# Designing a minibinder for a Rhizobium diguanylate cyclase (GGDEF)-like protein

Target sequence: MRSFSSTVEHFIDRRKHVATNAGGIVIAVIVDTLDDIGRRYGPQWADTVMQSLALIVQSSVRRGDLVARLATNELGIFLPGATLENARDIGTRIRTGVSAATFSADGAALSVAIRLGGISFDGPADFNQLRQLADQMAFERGDESDDIPISALPAA

Starting binder: HDITSEEFKEKLEELIEESEKILEKLEKKGKSKNGERQLRDFIEFLKDFRDDFEENFGDDAPEEEVTKVFKYLKSSFEIRKFFFENLNR

Folding the sequences together gives this model.
Amino acid sequence: MRSFSSTVEHFIDRRKHVATNAGGIVIAVIVDTLDDIGRRYGPQWADTVMQSLALIVQSSVRRGDLVARLATNELGIFLPGATLENARDIGTRIRTGVSAATFSADGAALSVAIRLGGISFDGPADFNQLRQLADQMAFERGDESDDIPISALPAA
Amino acid sequence: HDITSEEFKEKLEELIEESEKILEKLEKKGKSKNGERQLRDFIEFLKDFRDDFEENFGDDAPEEEVTKVFKYLKSSFEIRKFFFENLNR
């Protein structure tokens, strides 16, 4: 049986381990031009673009990362336990994949532009807040040509 | 509001059960092998923590610390649950 002092030390060590698995990085992937694509070619082609983008994103992330469609023109990525370097590498892979892909609608070639933005956190977090901040980063600084902008979640 | 060690054990077991129900749903749909694997790993992590807690801490763990741990586990679960629910859209 552990003493009270030893029990506290062991539990604090376990808390740090849990925090490593609880934190990470959330990335927003936003297609600015999707409304234009939907207007010009129809909503089925806008949906086709998002499906193609999802395949690119899925091939760019690691085992254990999660990808989901968050809105009509947005994918979300959760990178549990990721470093800034990990997230930047993934952002580069996504941009490379989009640049190399051929997007088409009704036989016409499309130019698809994406924005990336991320938020890192290392403690308990509300996902709606994480998404809102990741979206903000993508909108403000997430243009296609640059490294993914990632901000840290402010301390509560 | 701190929780007791007994409340922590109960809440952690509920979290495991809820995670297992989500996994069963994902397995029936079959749409995301990566999501299934990620959730299995998360469930294994929760069970390992539960077993370690029961063996090494029992009723002696400081309530402030168990409360902090549960907040981390709950947050981690809620983020994953959101993603899993959106895989079915």

All structures and binding effects described here are computed predictions, not measurements.

## Trial 1: F45E

The starting binder is our reference. Its Phe45, in helix 2, rests on the target's His17 and Val18. What happens with glutamate there?

Result: The mutation is predicted to be tolerated. The pose shifts and Glu45 hydrogen-bonds to the target backbone at Val18 and Ala19, perhaps offsetting the lost ring. The reference stays.

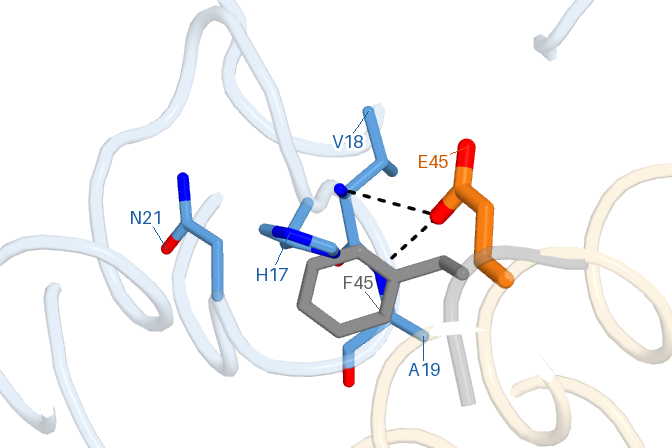
F45E beside target His17, Val18 and Ala19, with the old side chain gray, the new one orange and target residues blue. Each close-up shows one of several predicted models, with close polar atoms joined by dashes; the text follows the consensus of the predictions, so the two can differ.

## Trial 2: Q38K

Binder Gln38, in helix 2, touches target Leu66 and hydrogen-bonds to the backbone of Gly64. How does lysine compare?

Result: Predicted binding hardly changes, and the mutation is not kept. Lys38 still touches Leu66 and bonds to the Asp65 backbone instead, so one hydrogen bond seems to replace another.

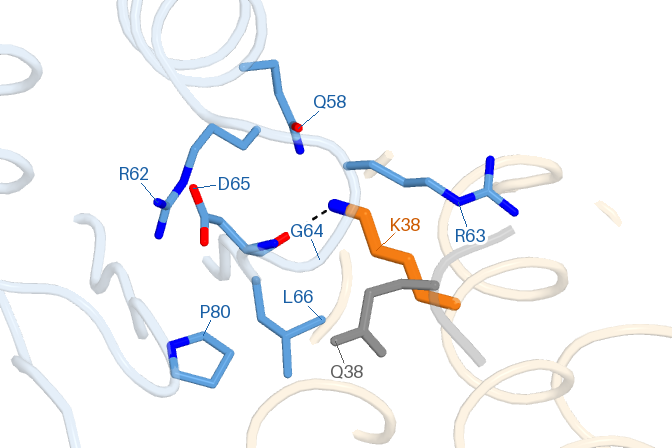
Q38K with target Gly64, Asp65 and Leu66.

## Trial 3: F49L and F53Q

In binder helix 2, Phe49 lies against target Phe11, Arg14 and Val18, while Phe53 meets Phe11. What follows from replacing both rings?

Result: The pair is predicted to be tolerated, leaving the reference unchanged. Leu49 only grazes Arg14 and Val18, and Gln53 makes no lasting target contact. Neither ring appears essential.

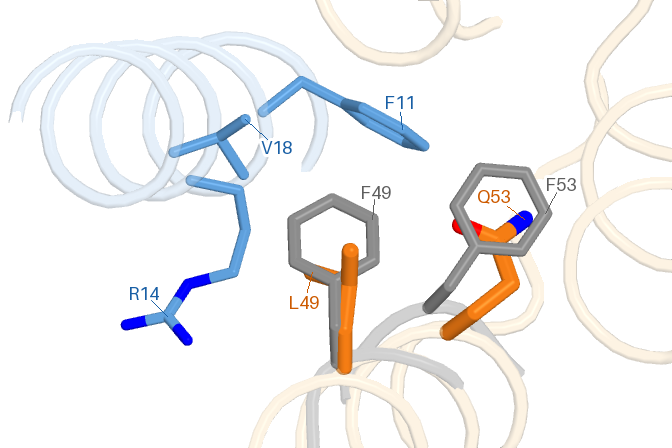
F49L and F53Q with target Phe11, Arg14 and Val18.

## Trial 4: F49M

What if only binder Phe49 changes, offering flexible methionine to target Phe11, Arg14 and Val18?

Result: By the model, this design is about as likely to bind, so the reference stands. Met49 loses Phe11 but retains Arg14 and Val18, again suggesting that aromaticity is optional here.

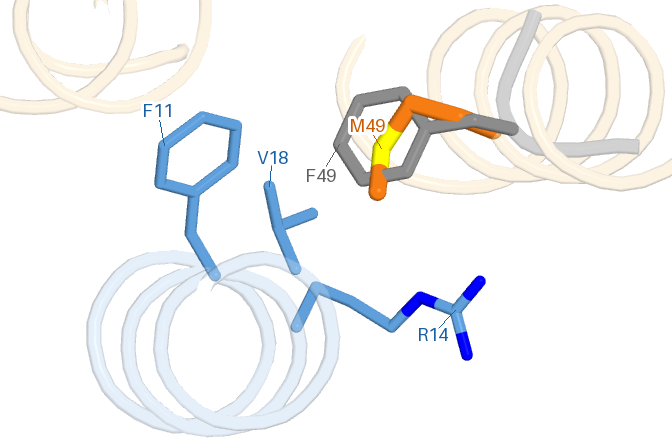
F49M with target Phe11, Arg14 and Val18.

## Trial 5: K68Y

Binder Lys68, in helix 3, sits against target Arg15, placing like charges together. What does tyrosine do?

Result: The mutation is predicted to boost binding greatly, and this design becomes the reference. Tyr68 touches both Arg15 and the target's loop residue Pro124. Nearby, binder Lys71 reaches Pro124 and Tyr72 bonds to the backbone of target Gly23. The gain probably combines relief of repulsion with a ring that spans helix and loop.

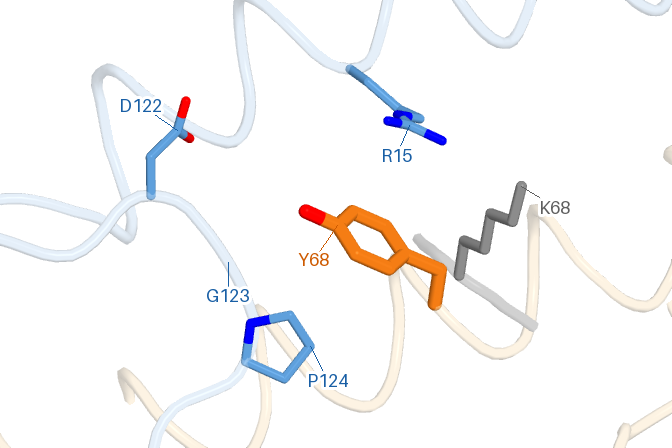
K68Y with target Arg15 and Pro124.

## Trial 6: I79F

Binder Ile79, in helix 3, nestles among target Phe78, Phe121 and Phe127. How does phenylalanine fare in this company?

Result: The design is far less likely to bind, by the model, and is dropped. No reliable pose emerges, so its contacts are unknown. The larger ring may simply not fit.

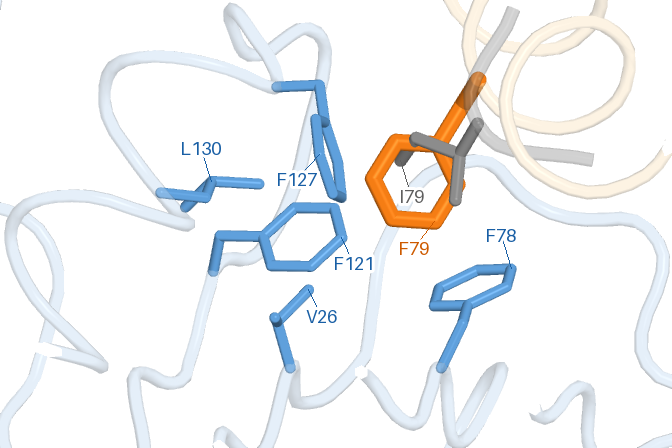
I79F with target Phe78, Phe121 and Phe127.

## Trial 7: F42I

Binder Phe42, in helix 2, only brushes target Asn21. What is the effect of isoleucine?

Result: The mutation is predicted to diminish binding and is discarded. Ile42 meets target Ala19, but the pose shifts and binder Phe45 leaves His17 and Val18. Phe42 may help position the helix, though the contacts do not establish this.

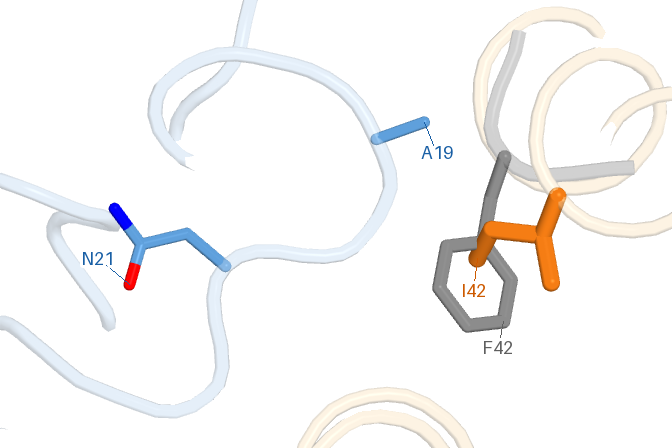
F42I with target Ala19 and Asn21.

## Trial 8: F57L

Binder Phe57, at the end of helix 2, covers target Thr7, His10 and Phe11. What changes with leucine?

Result: The mutation is predicted to be neutral, and the reference stays. Leu57 gives up Thr7 but holds His10 and Phe11, so a smaller hydrophobic group apparently suffices.

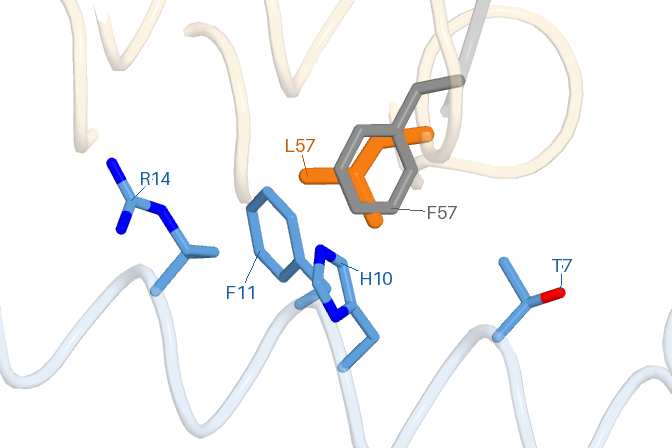
F57L with target Thr7, His10 and Phe11.

## Trial 9: E65D and F83L

In binder helix 3, Glu65 touches target Phe11 and forms a salt bridge with Arg15. Phe83 lies on the target's strands, against Leu66 to Ala68 and Gly76 to Phe78, and also meets Phe127. What if both side chains shrink?

Result: The pair is predicted to be severely damaging and is rejected. Asp65 preserves the salt bridge, whereas Leu83 loses Val67, Gly76 and Ile77. An underfilled hydrophobic site is a plausible cause, but neither mutation is tested alone.

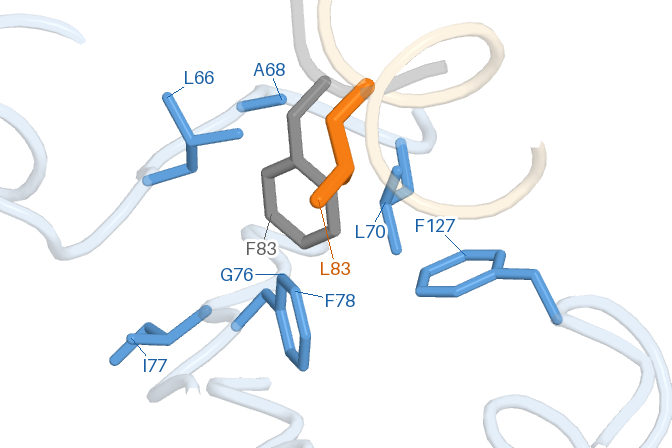
F83L with target Leu66, Ala68, Gly76, Ile77, Phe78 and Phe127.

## Trial 10: L26V and S76L

Binder Leu26, in helix 1, has no steady target contact. Ser76, in helix 3, touches target Ala22 and bonds to its backbone. How do valine and leucine fare?

Result: By the model, binding becomes less likely, so the reference remains. Val26 makes no steady contact either. Leu76 touches Ala22 and Phe121 but loses the hydrogen bond, and the pose shifts. Crowding at 76 or altered packing within the binder could be responsible.

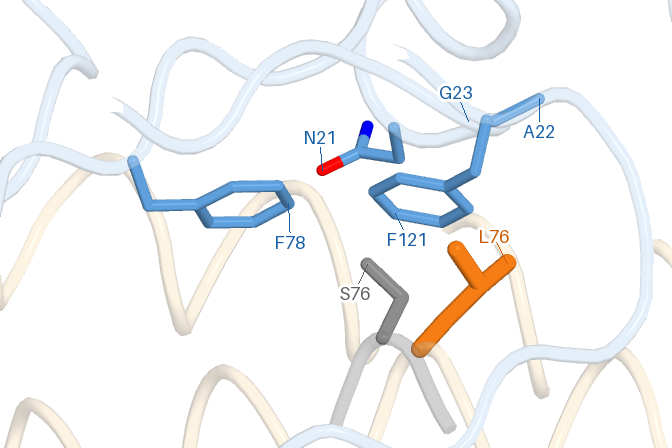
S76L with target Ala22 and Phe121.

## Trial 11: G35A and N88V

Binder Gly35, in helix 2, grazes target Leu66, while Asn88, in the tail, makes no lasting target contact. What do alanine and valine bring?

Result: Together they are predicted to be advantageous, and both enter the reference. Ala35 still only grazes Leu66. Val88 settles against target Ala54, Gln58, Val67, Ala68 and Arg69, forming a backbone hydrogen bond with Val67. Valine suits an extended chain beside a strand, and alanine favors helices, so either may contribute.

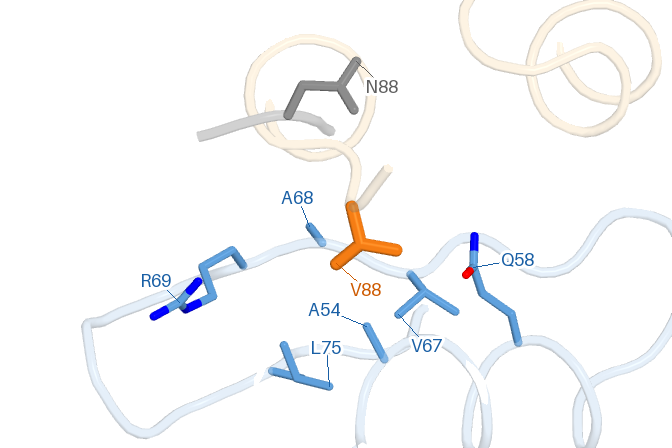
N88V with target Ala54, Gln58, Val67, Ala68 and Arg69, the old binder laid onto the new pose.

## Trial 12: Y68E

Binder Tyr68 spans target Arg15 and Pro124. How does a negative charge compare?

Result: Glutamate is predicted to diminish binding, so tyrosine stays. Glu68 forms a salt bridge with Arg15 but misses Pro124, and binder Tyr72 loses target Gly23. This suggests that tyrosine's packing matters beyond the removal of lysine's charge.

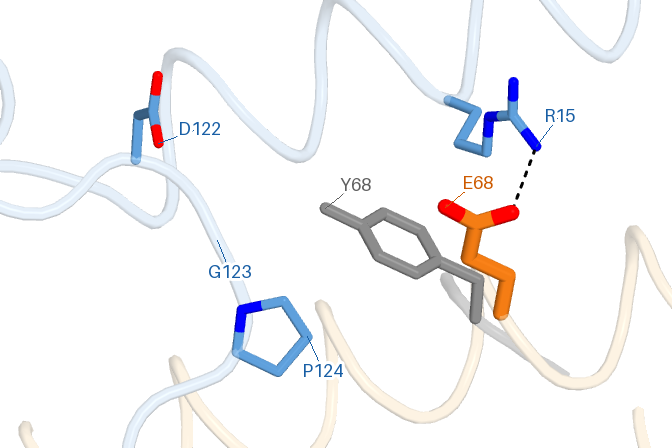
Y68E with target Arg15 and Pro124.

## Trial 13: K71S

Binder Lys71, in helix 3, leans on target Pro124. What happens with a short serine?

Result: Predicted binding is essentially unchanged, as is the reference. Ser71 also touches Pro124, so lysine's length and charge seem dispensable.

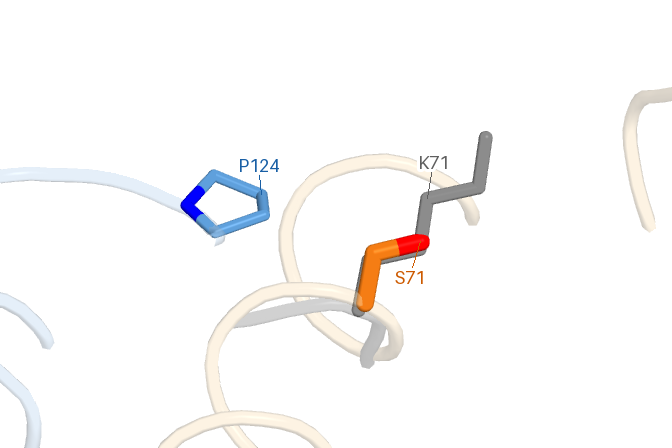
K71S with target Pro124.

## Trial 14: R37K and Q38S

In binder helix 2, Arg37 sits against the like-charged target Arg63, and Gln38 touches Gly64 and Leu66. What follows from lysine and serine?

Result: The pair is predicted to be tolerated but is not adopted. Lys37 still touches Arg63. Ser38 keeps its neighbors and bonds to the Gly64 backbone, while binder Asn34 loses its bonds to target Gly64 and Asp65. These changes may cancel.

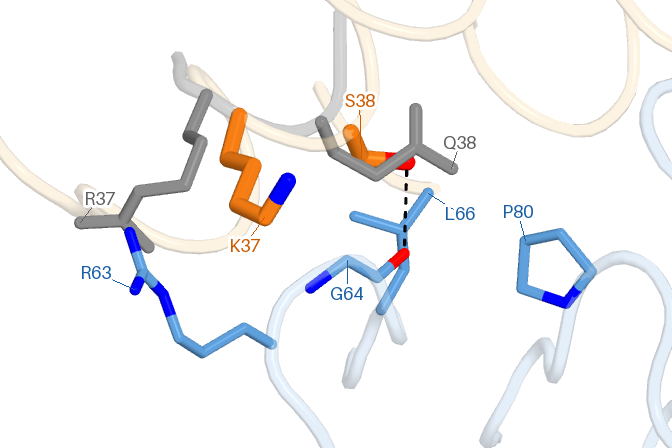
R37K and Q38S with target Arg63, Gly64 and Leu66.

## Trial 15: Y72R and L87F

Binder Tyr72, in helix 3, lies between target Val18, Ala19, Ala22 and Gly23 on one side and Asp122 to Pro124 on the other. It hydrogen-bonds to Asp122 and the backbones of Gly23 and Gly123. Leu87, in the tail, skims target Val67 and Ala68. How do arginine and phenylalanine fare?

Result: Together they are predicted to diminish binding sharply and are discarded. The pose shifts, Arg72 retains only Ala22 and Pro124, and Phe87 meets Leu66. Losing tyrosine's packing and hydrogen bonds is a likely cause, though the mutations are not separated.

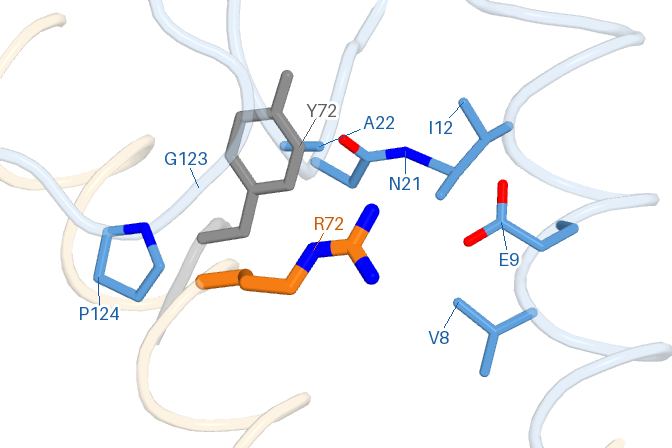
Y72R with target Ala22, Gly123 and Pro124.

## The final design

The best design carries G35A, K68Y and N88V. By the model, it is far more likely to bind than the starting binder, and its interface is predicted with confidence.

Final binder: HDITSEEFKEKLEELIEESEKILEKLEKKGKSKNAERQLRDFIEFLKDFRDDFEENFGDDAPEEEVTYVFKYLKSSFEIRKFFFENLVR

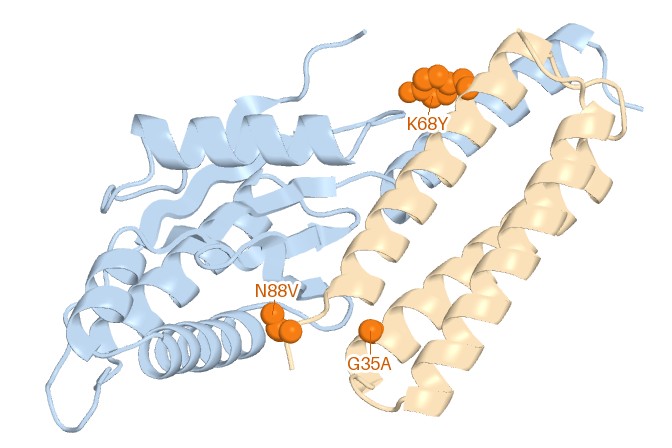
The final complex, with the target pale blue, the binder pale orange and the changed side chains as orange spheres.

## What this target wants

The predictions favor an interface carried mainly by binder helix 3. Tyrosine at 68 spans target Arg15 and Pro124, doing better than lysine or glutamate. Isoleucine at 79 suits the target's phenylalanine cluster, where a ring appears too large. Mutations tested only in pairs tentatively support tyrosine at 72 for packing and hydrogen bonding, a small polar residue at 76, and phenylalanine at 83 to cover the target's strands. Valine at 88, introduced with alanine at 35, extends the interface beside target Val67.

Binder positions 37, 38, 45, 49, 53, 57 and 71 accept the substitutions tried, with no predicted gain. The predictions argue against either charge tried at 68, extra bulk at 79, and isoleucine at 42, even though Phe42 scarcely meets the target.